# Substitutions in a nanobody designed against cytochrome c556

The target was cytochrome c556 from Betaproteobacteria.

Target sequence: MTITKVVLGTSLVWLFAGPTAIAQDRKAEQAIKHRRAAFVLMSTYFSRLLQTVEGDRPFDPILVAKDAKLVEELSRLPWEGFAPGTERGDTRAKEEVWLDDEQFKRLTVELQARTSDLSKVAAGGNLARLKVAFEQTRDVCNACHKDFRKK

Starting nanobody, numbered sequentially along the chain: QVQLQESGGGLVQAGGSLRLSCAASGGTFNLYIMGWFRQAPGKEREFVAASDVLFRETYYADSVRGRFTISRDNAKNTVYLEMNSLKPEDTAVYYCAAVHVLGGNPLRPEGYDFWGQGTQVTVSS

Modelled complex:
């Protein structure tokens, strides 16, 4: 008569919810970082144009054309960083970006139209026309900030 | 070299108002972000308000939003801080600061290159 003792093993249930939640948080952080970096670079080159517009440096048509082209190219980059799920974190974007997305998209298209015109005008080498195109681009920046950026 | 001189500080009762001025000289004023900071005794210097030149926008600390207004007069190379509905906790030395538009983060003291000597604001209860 053989008595077999069965040892009850304790099941270790590993709660691995953390890795999936951490991975989603990191994707959102990366998207926010990418759009913020695009805005930092765009504002840097737009500020260089401001120096010429304000008369702090001599008008250099070659430099101005290069900087305006960079502003144009950089103005295409931030929008992919506004995917759903990027509303929270290290961001100054308002929820209206996702809730009123038709107006947000219209302003992104208008910004890209203004930066394209800025680049074309800058290539023409006329300071007075550059000043006008610069102000028109700045106005679109302000319109977007008013409605879609936290104060 | 940008030089900054604050004025308009003083003693005021709670609920009162003051207007601070900061006159700037040197450099091209239109290319400088102007900021106001304050430091109470035993505390670190904290952000109050800033006036951006690239987008002509203003920024405020939450503690002063709606009560304080930053403005600038480019013709006079002067930035103002209009302080209304003053509270005893607003008591501090107020500093004007400046950084070139290509400079650092204007919401932090480390983002500014030029500083005034400060003006005392004392709010009595």
């Amino acid at each position: 008569m053989t008595i077999t003792k069965v040892v009850l093993g304790t099941s270790l249930v590993w709660l691995f919810a953390g890795p999936t939640a951490i991975a989603q948080d990191r994707k959102a952080e990366q998207a926010i970082k990418h759009r913020r970096a695009a805005f930092v670079l765009m504002s840097t080159y737009f500020s260089r144009l401001l120096q010429t517009v304000e008369g702090d440096r001599p008008f250099d048509p070659i430099l101005v054309a290069k900087d305006a082209k960079l502003v144009e190219e950089l103005s295409r980059l931030p929008w992919e960083g506004f995917a759903p799920g990027t509303e929270r974190g290290d961001t100054r974007a308002k929820e209206e970006v996702w809730l009123d997305d038709e107006q947000f998209k219209r302003l992104t298209v208008e910004l890209q139209a203004r930066t394209s015109d800025l680049s074309k005008v800058a290539a023409g080498g006329n300071l007075a026309r550059l000043k006008v195109a610069f102000e028109q681009t700045r106005d679109v920046c302000n319109a977007c900030h008013k409605d879609f950026r936290k104060k | 070299q940008v030089q900054l001189q604050e004025s308009g500080g003083g003693l005021v009762q709670a609920g009162g108002s003051l207007r601070l001025s900061c006159a700037a000289s040197g450099g091209t004023f239109n290319l400088y972000i102007m900021g106001w900071f304050r430091q109470a005794p035993g505390k670190e210097r904290e952000f109050v308000a800033a006036s951006d030149v690239l987008f002509r926008e203003t920024y405020y600390a939450d503690s002063v939003r709606g009560r304080f207004t930053i403005s600038r007069d480019n013709a006079k190379n002067t930035v103002y801080l209009e302080m209304n509905s003053l509270k005893p906790e607003d008591t501090a030395v107020y500093y004007c600061a400046a950084v070139h538009v290509l400079g650092g983060n204007p919401l932090r003291p480390e983002g500014y290159d030029f500083w005034g000597q400060g003006t005392q604001v004392t709010v009595s209860s």

All structures were computer-generated, and the effects on binding were predicted from them rather than measured.

## Trial 1: L54V + L102I

The starting nanobody was the first parent. Its Leu54, in CDR2, lay against target Ser43, Phe46, Ser47 and Leu50, with a backbone hydrogen bond to Arg138. Its Leu102, in CDR3, touched target Thr44, Ser47 and Arg48.

The variant ranked far lower and could not be placed reliably on the target. Branching next to the backbone may have spoiled the fit, although neither substitution could be blamed alone.

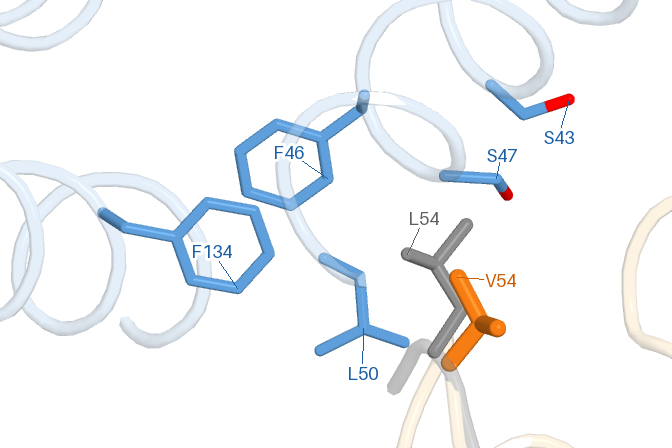
L54V on the parent's pose near target Ser43, Phe46 and Leu50, with the old side chain gray, the new one orange and target residues blue. The close-ups each come from a single predicted structure, whose polar contacts are dashed; a bond that most other predictions lack is treated as absent in the text.

## Trial 2: R56K

Arg56 in CDR2 formed a salt bridge with target Glu135 while lying near the like charge of target Arg138. With lysine, predicted affinity was far lower, and the binding mode became uncertain. Positive charge alone seemed insufficient, so arginine's reach or its forked hydrogen-bonding group probably mattered.

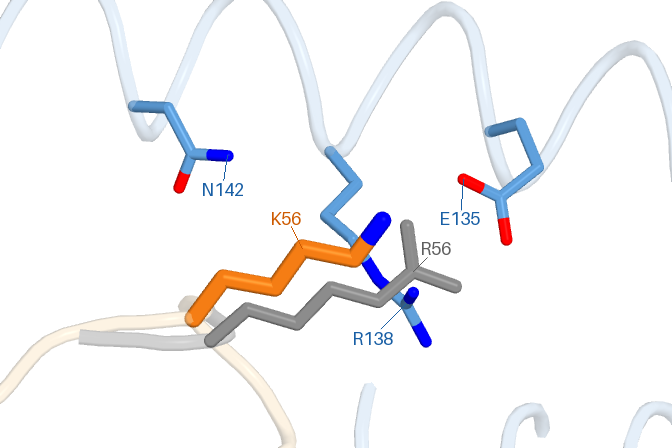
R56K on the parent's pose, beside target Glu135, Arg138 and Asn142.

## Trial 3: F55T + E57T

In CDR2, Phe55 contacted target Phe46, Cys141 and His145, and its backbone bonded to Asn142. Nanobody Glu57 hydrogen-bonded to target His145 and paired with Arg149.

The double threonine variant was predicted to bind far worse, and no dependable complex emerged. Losing the aromatic ring, the salt bridge or both could have been responsible.

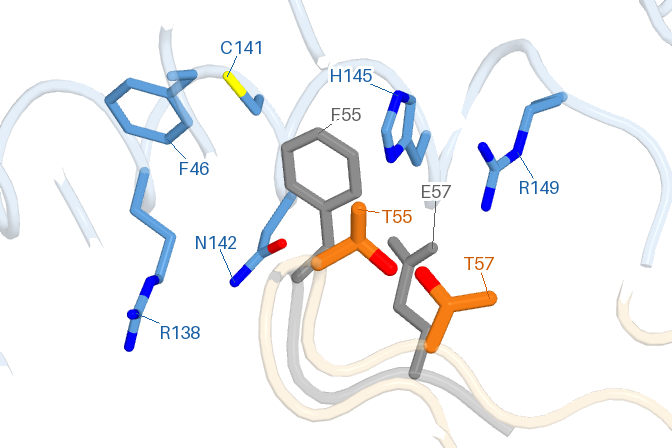
F55T + E57T on the parent's pose, near target Phe46, His145 and Arg149.

## Trial 4: L54Y

Tyrosine replaced the CDR2 leucine that rested on the target helix between Ser43 and Leu50. This design ranked far below the parent and had no well-defined orientation. The long, rigid ring was probably too large for the space leucine occupied.

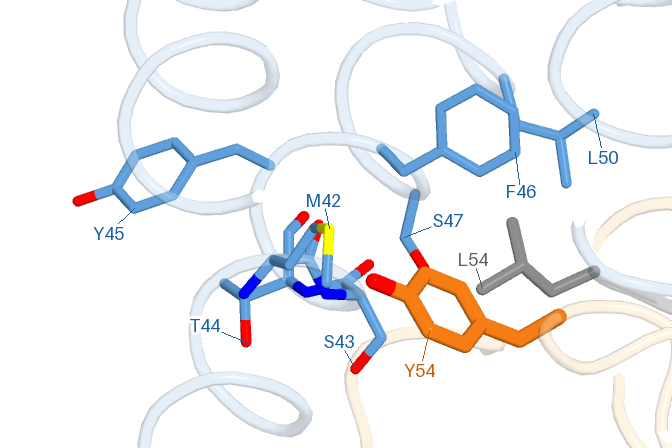
L54Y on the parent's pose, against target Ser43, Phe46, Ser47 and Leu50.

## Trial 5: R56E

This substitution reversed the charge of nanobody Arg56, the neighbor of target Glu135 and Arg138. Predicted affinity fell sharply, and the model gave no trustworthy placement. Glutamate might have attracted Arg138 but would have repelled Glu135. Together with the lysine result, this suggested a need for arginine's shape as well as its charge.

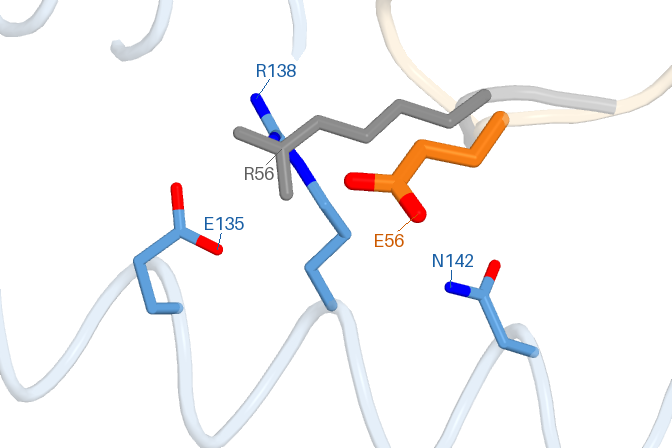
R56E on the parent's pose, beside target Glu135 and Arg138.

## Trial 6: N30H + L54S

Asn30 in CDR1, hydrogen-bonded to target Glu54, became histidine, while nanobody Leu54, beside target Phe46 and Leu50, became serine. The pair ranked far lower, leaving the interface unresolved. Serine would have removed much of the nonpolar contact with the helix, but the effect of histidine could not be separated.

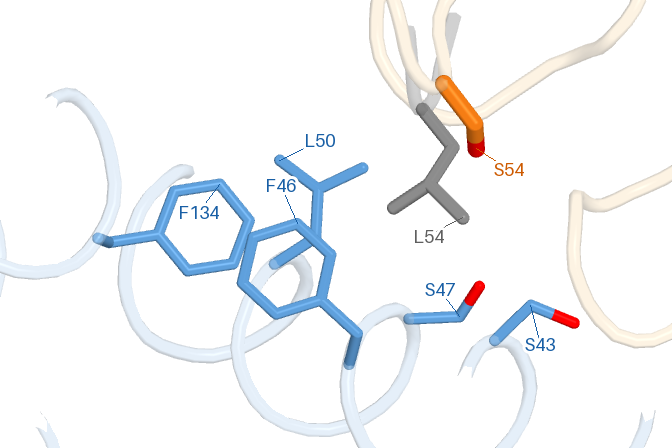
L54S on the parent's pose, near target Phe46, Leu50 and Phe134.

## Trial 7: N30K + L31K

Two lysines entered CDR1, where Asn30 had bonded to target Glu54 and Leu31 had touched target Leu50, Gln51, Glu54 and Asp56. The variant was predicted to bind far worse and lacked a credible docked position. Nearby acidic residues were apparently not enough to make the lysines favorable, perhaps because leucine's packing was lost.

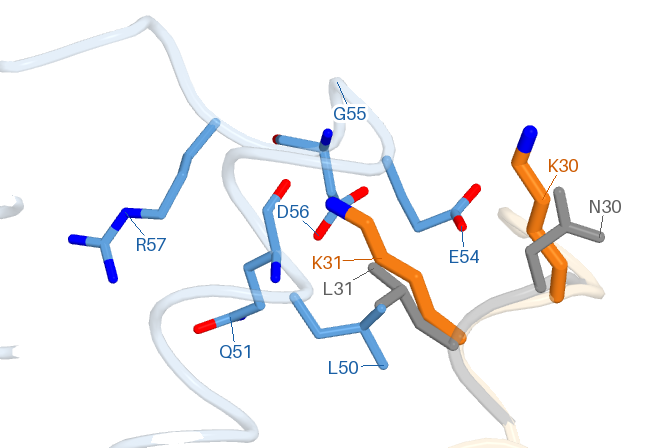
N30K + L31K on the parent's pose, near target Leu50, Glu54 and Asp56.

## Trial 8: F55A + L102Y

Alanine removed the CDR2 ring that met target Phe46, Cys141 and His145, and tyrosine enlarged the CDR3 residue beside target Thr44, Ser47 and Arg48. Predicted affinity was far lower, with no reliable structure to inspect. As in trial 3, loss of the ring at position 55 was a plausible cause that was not isolated.

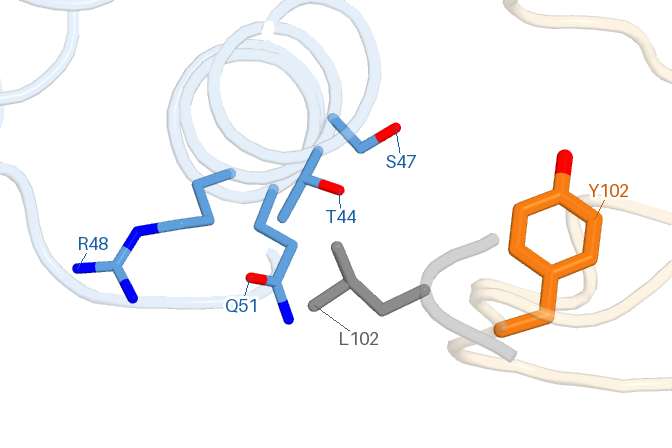
L102Y on the parent's pose, beside target Thr44, Ser47 and Arg48.

## Trial 9: L102E

A charged side chain replaced the CDR3 leucine that touched target Thr44, Ser47 and Arg48. The variant ranked far higher and became the parent.

The nanobody shifted on the target. Its Glu102 lay against target Phe39 and Val40 and made a backbone hydrogen bond with Arg36. In CDR1, Asn30 now met target Leu50, and Leu31 met target Ser43 and Ser47, while the hydrogen bonds from nanobody Thr28 and Asn30 to target Asp56 and Glu54 disappeared. Glu102 formed no salt bridge, so the gain probably reflected the new seating of the nanobody more than simple charge pairing.

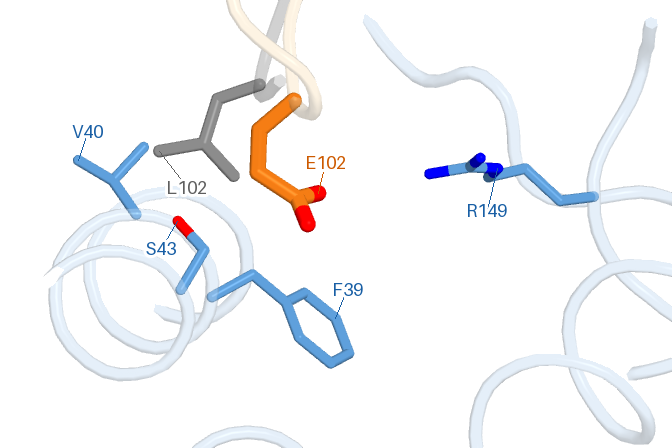
L102E near target Phe39, Val40 and Arg149, with the earlier nanobody laid onto the new pose.

## Trial 10: L31F

Phenylalanine replaced Leu31 in CDR1, which now rested on target Ser43 and Ser47. This design was predicted to bind worse than the parent.

The pose moved again, and Phe31 found no consistent partner. New contacts formed elsewhere with target Asp56, Arg92 and Arg149, but others were lost, including nanobody Glu102's bond to target Arg36 and nanobody Arg56's salt bridge to target Asp139. The ring may have been too bulky to sit against the helix.

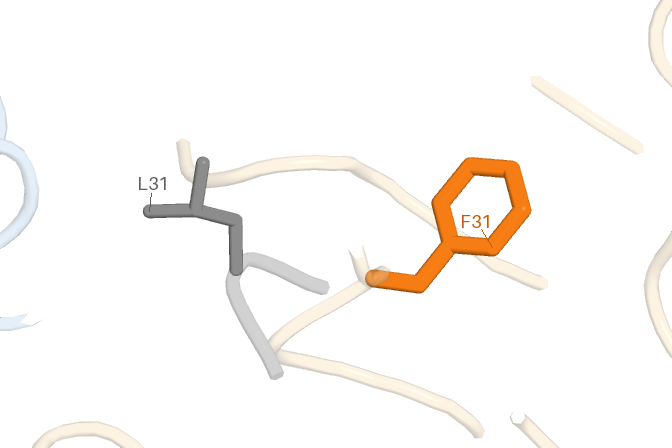
L31F, with the earlier nanobody laid onto the new pose and no target residue near enough to draw.

## Trial 11: N30F + N105S

Asn30 in CDR1 touched target Leu50, and Asn105 in CDR3 hydrogen-bonded to the backbone of target Lys151. With both replaced, predicted affinity was higher, and the two substitutions were carried forward.

Phe30 spread across target Leu50, Gln51, Glu54 and Asp56, while Ser105 preserved the bond to Lys151. Broader packing by the ring was a likely contributor, although neither change was tested alone.

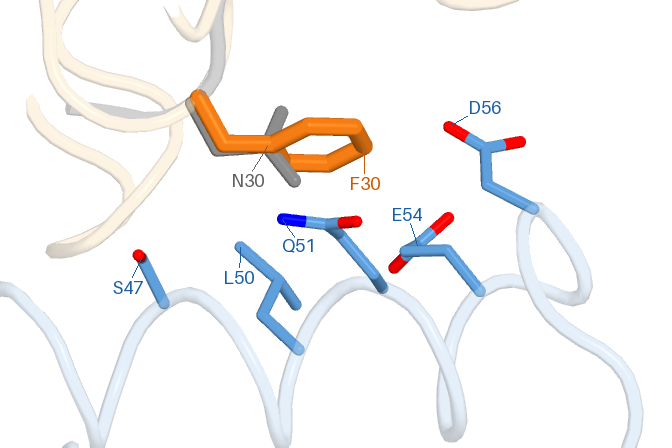
N30F beside target Leu50, Gln51, Glu54 and Asp56.

## Trial 12: S105F

Phenylalanine took the place of the CDR3 serine bonded to the backbone of target Lys151. The design ranked far lower and could not be positioned with confidence. Asparagine and serine could both make that hydrogen bond, whereas the ring could not and may also have crowded the loop.

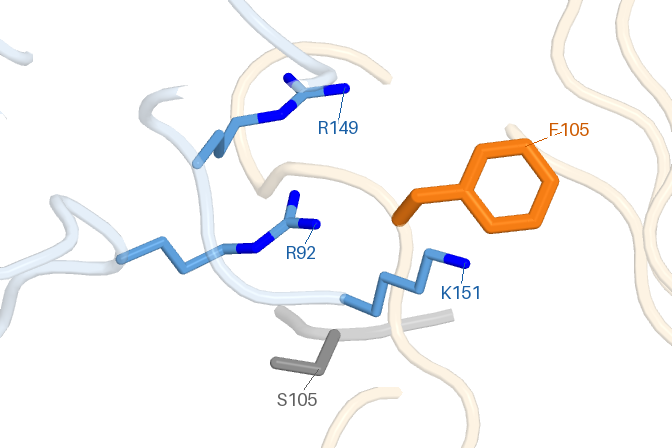
S105F on the parent's pose, near target Arg92, Arg149 and Lys151.

## Trial 13: F55Y

This substitution added a hydroxyl to the CDR2 ring lying against target Phe46, Cys141 and His145. The variant was predicted to bind better and became the parent.

Tyr55 kept those contacts and the backbone bond to target Asn142, while nanobody Arg56 lost its salt bridge to target Asp139. No new hydrogen bond appeared, so the contacts did not explain the gain.

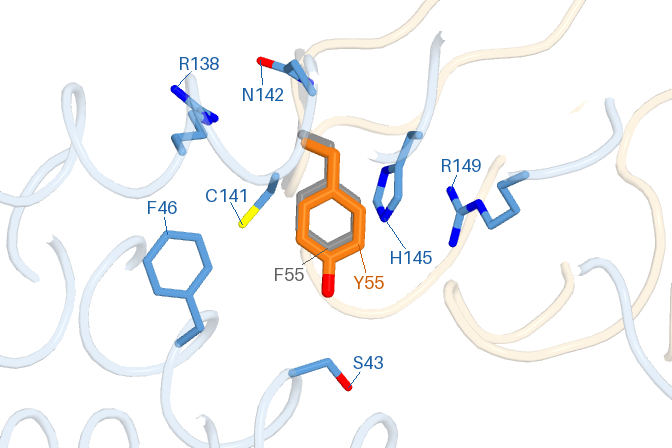
F55Y among target Phe46, Cys141, Asn142 and His145.

## Trial 14: V53L

Val53 in CDR2 made a backbone hydrogen bond to target Arg138. Leucine left predicted affinity essentially unchanged, and valine was retained. Leu53 kept the bond and also reached target Leu50, but this extra contact apparently brought little net benefit.

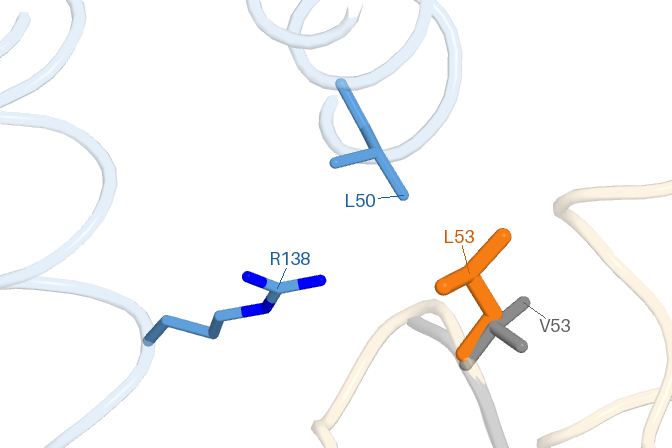
V53L beside target Leu50 and Arg138.

## Trial 15: E57L

Glu57 in CDR2 hydrogen-bonded to target Asn142 and His145 and formed a salt bridge with Arg149. The leucine variant ranked far lower, with no convincing binding mode. A hydrocarbon side chain could supply none of these bonds, which suggested that this polar network was important.

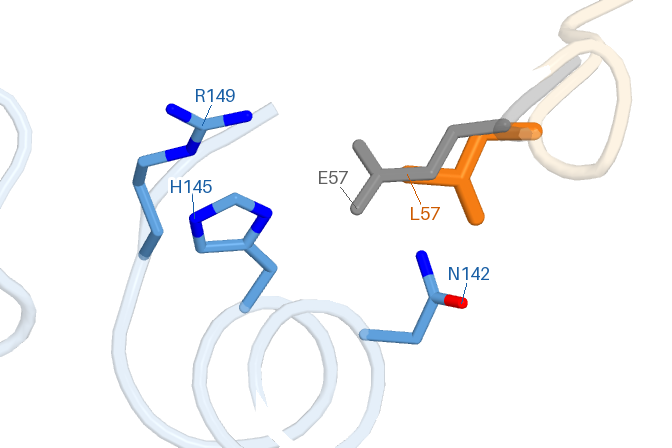
E57L on the parent's pose, beside target Asn142, His145 and Arg149.

## Trial 16: E102S

Serine shortened the CDR3 residue that contacted target Phe39 and Val40 and shared a backbone hydrogen bond with Arg36. Predicted affinity dropped far below the parent's.

Ser102 retained only the Val40 contact. Nanobody Phe30 lost touch with target Glu54, and nanobody Ser105 lost its bond to target Lys151, though CDR3 gained contacts with target Arg92. Glutamate's length and charge may have helped to hold the wider interface in place.

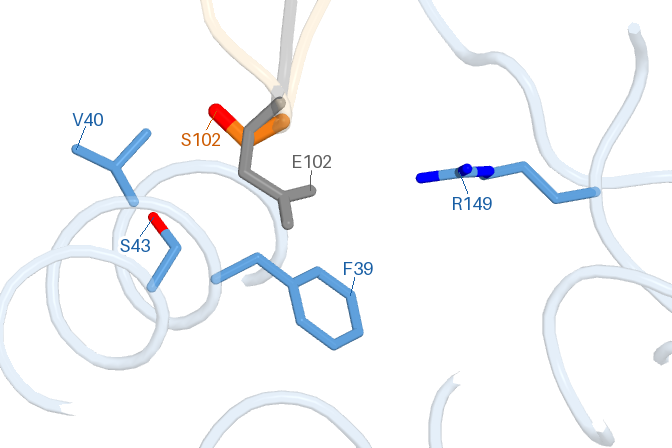
E102S near target Phe39, Val40, Ser43 and Arg149.

## Trial 17: L107M

Leu107 in CDR3 leaned on target Lys151. The methionine variant ranked about level with the parent and was not adopted. Met107 made the same contact, although nanobody Ser105 lost its hydrogen bond. Either nonpolar chain seemed adequate, and that bond alone was probably not decisive.

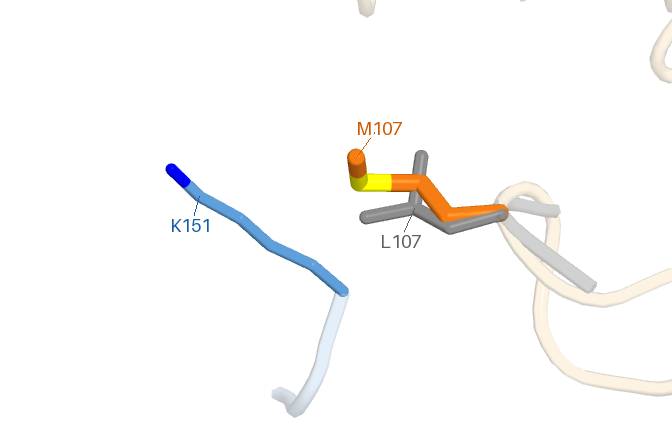
L107M beside target Lys151.

## What the predictions favored

The best design carried N30F + F55Y + L102E + N105S. It had a confidently modelled interface and was predicted to bind far better than the starting nanobody.

Final sequence: QVQLQESGGGLVQAGGSLRLSCAASGGTFFLYIMGWFRQAPGKEREFVAASDVLYRETYYADSVRGRFTISRDNAKNTVYLEMNSLKPEDTAVYYCAAVHVEGGSPLRPEGYDFWGQGTQVTVSS

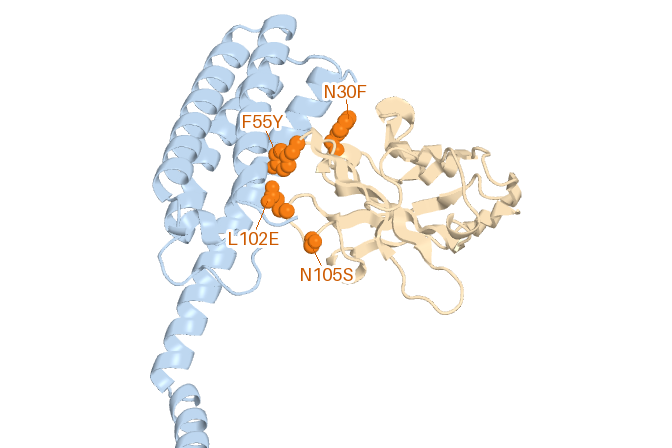
The final complex, with the target pale blue, the nanobody pale orange and the substituted side chains as orange spheres.

The predictions favored a CDR2 closely matched to the target's helices. This meant leucine at 54 against target Phe46 and Leu50, an aromatic ring at 55 (preferably tyrosine) against Phe46, Cys141 and His145, arginine at 56 for Glu135, and glutamate at 57 for Asn142, His145 and Arg149.

In CDR3, glutamate at 102, beside target Phe39 and Val40, gave the largest predicted gain. A small polar residue at 105 and a nonpolar one at 107 suited target Lys151. In CDR1, the favored design had a broad ring at 30, introduced together with Ser105, and kept leucine at 31.

The predictions argued against aromatic bulk at nanobody positions 31, 54 and 105, a nonpolar residue at 57, shortening Glu102 to serine, and replacing Arg56 even with lysine.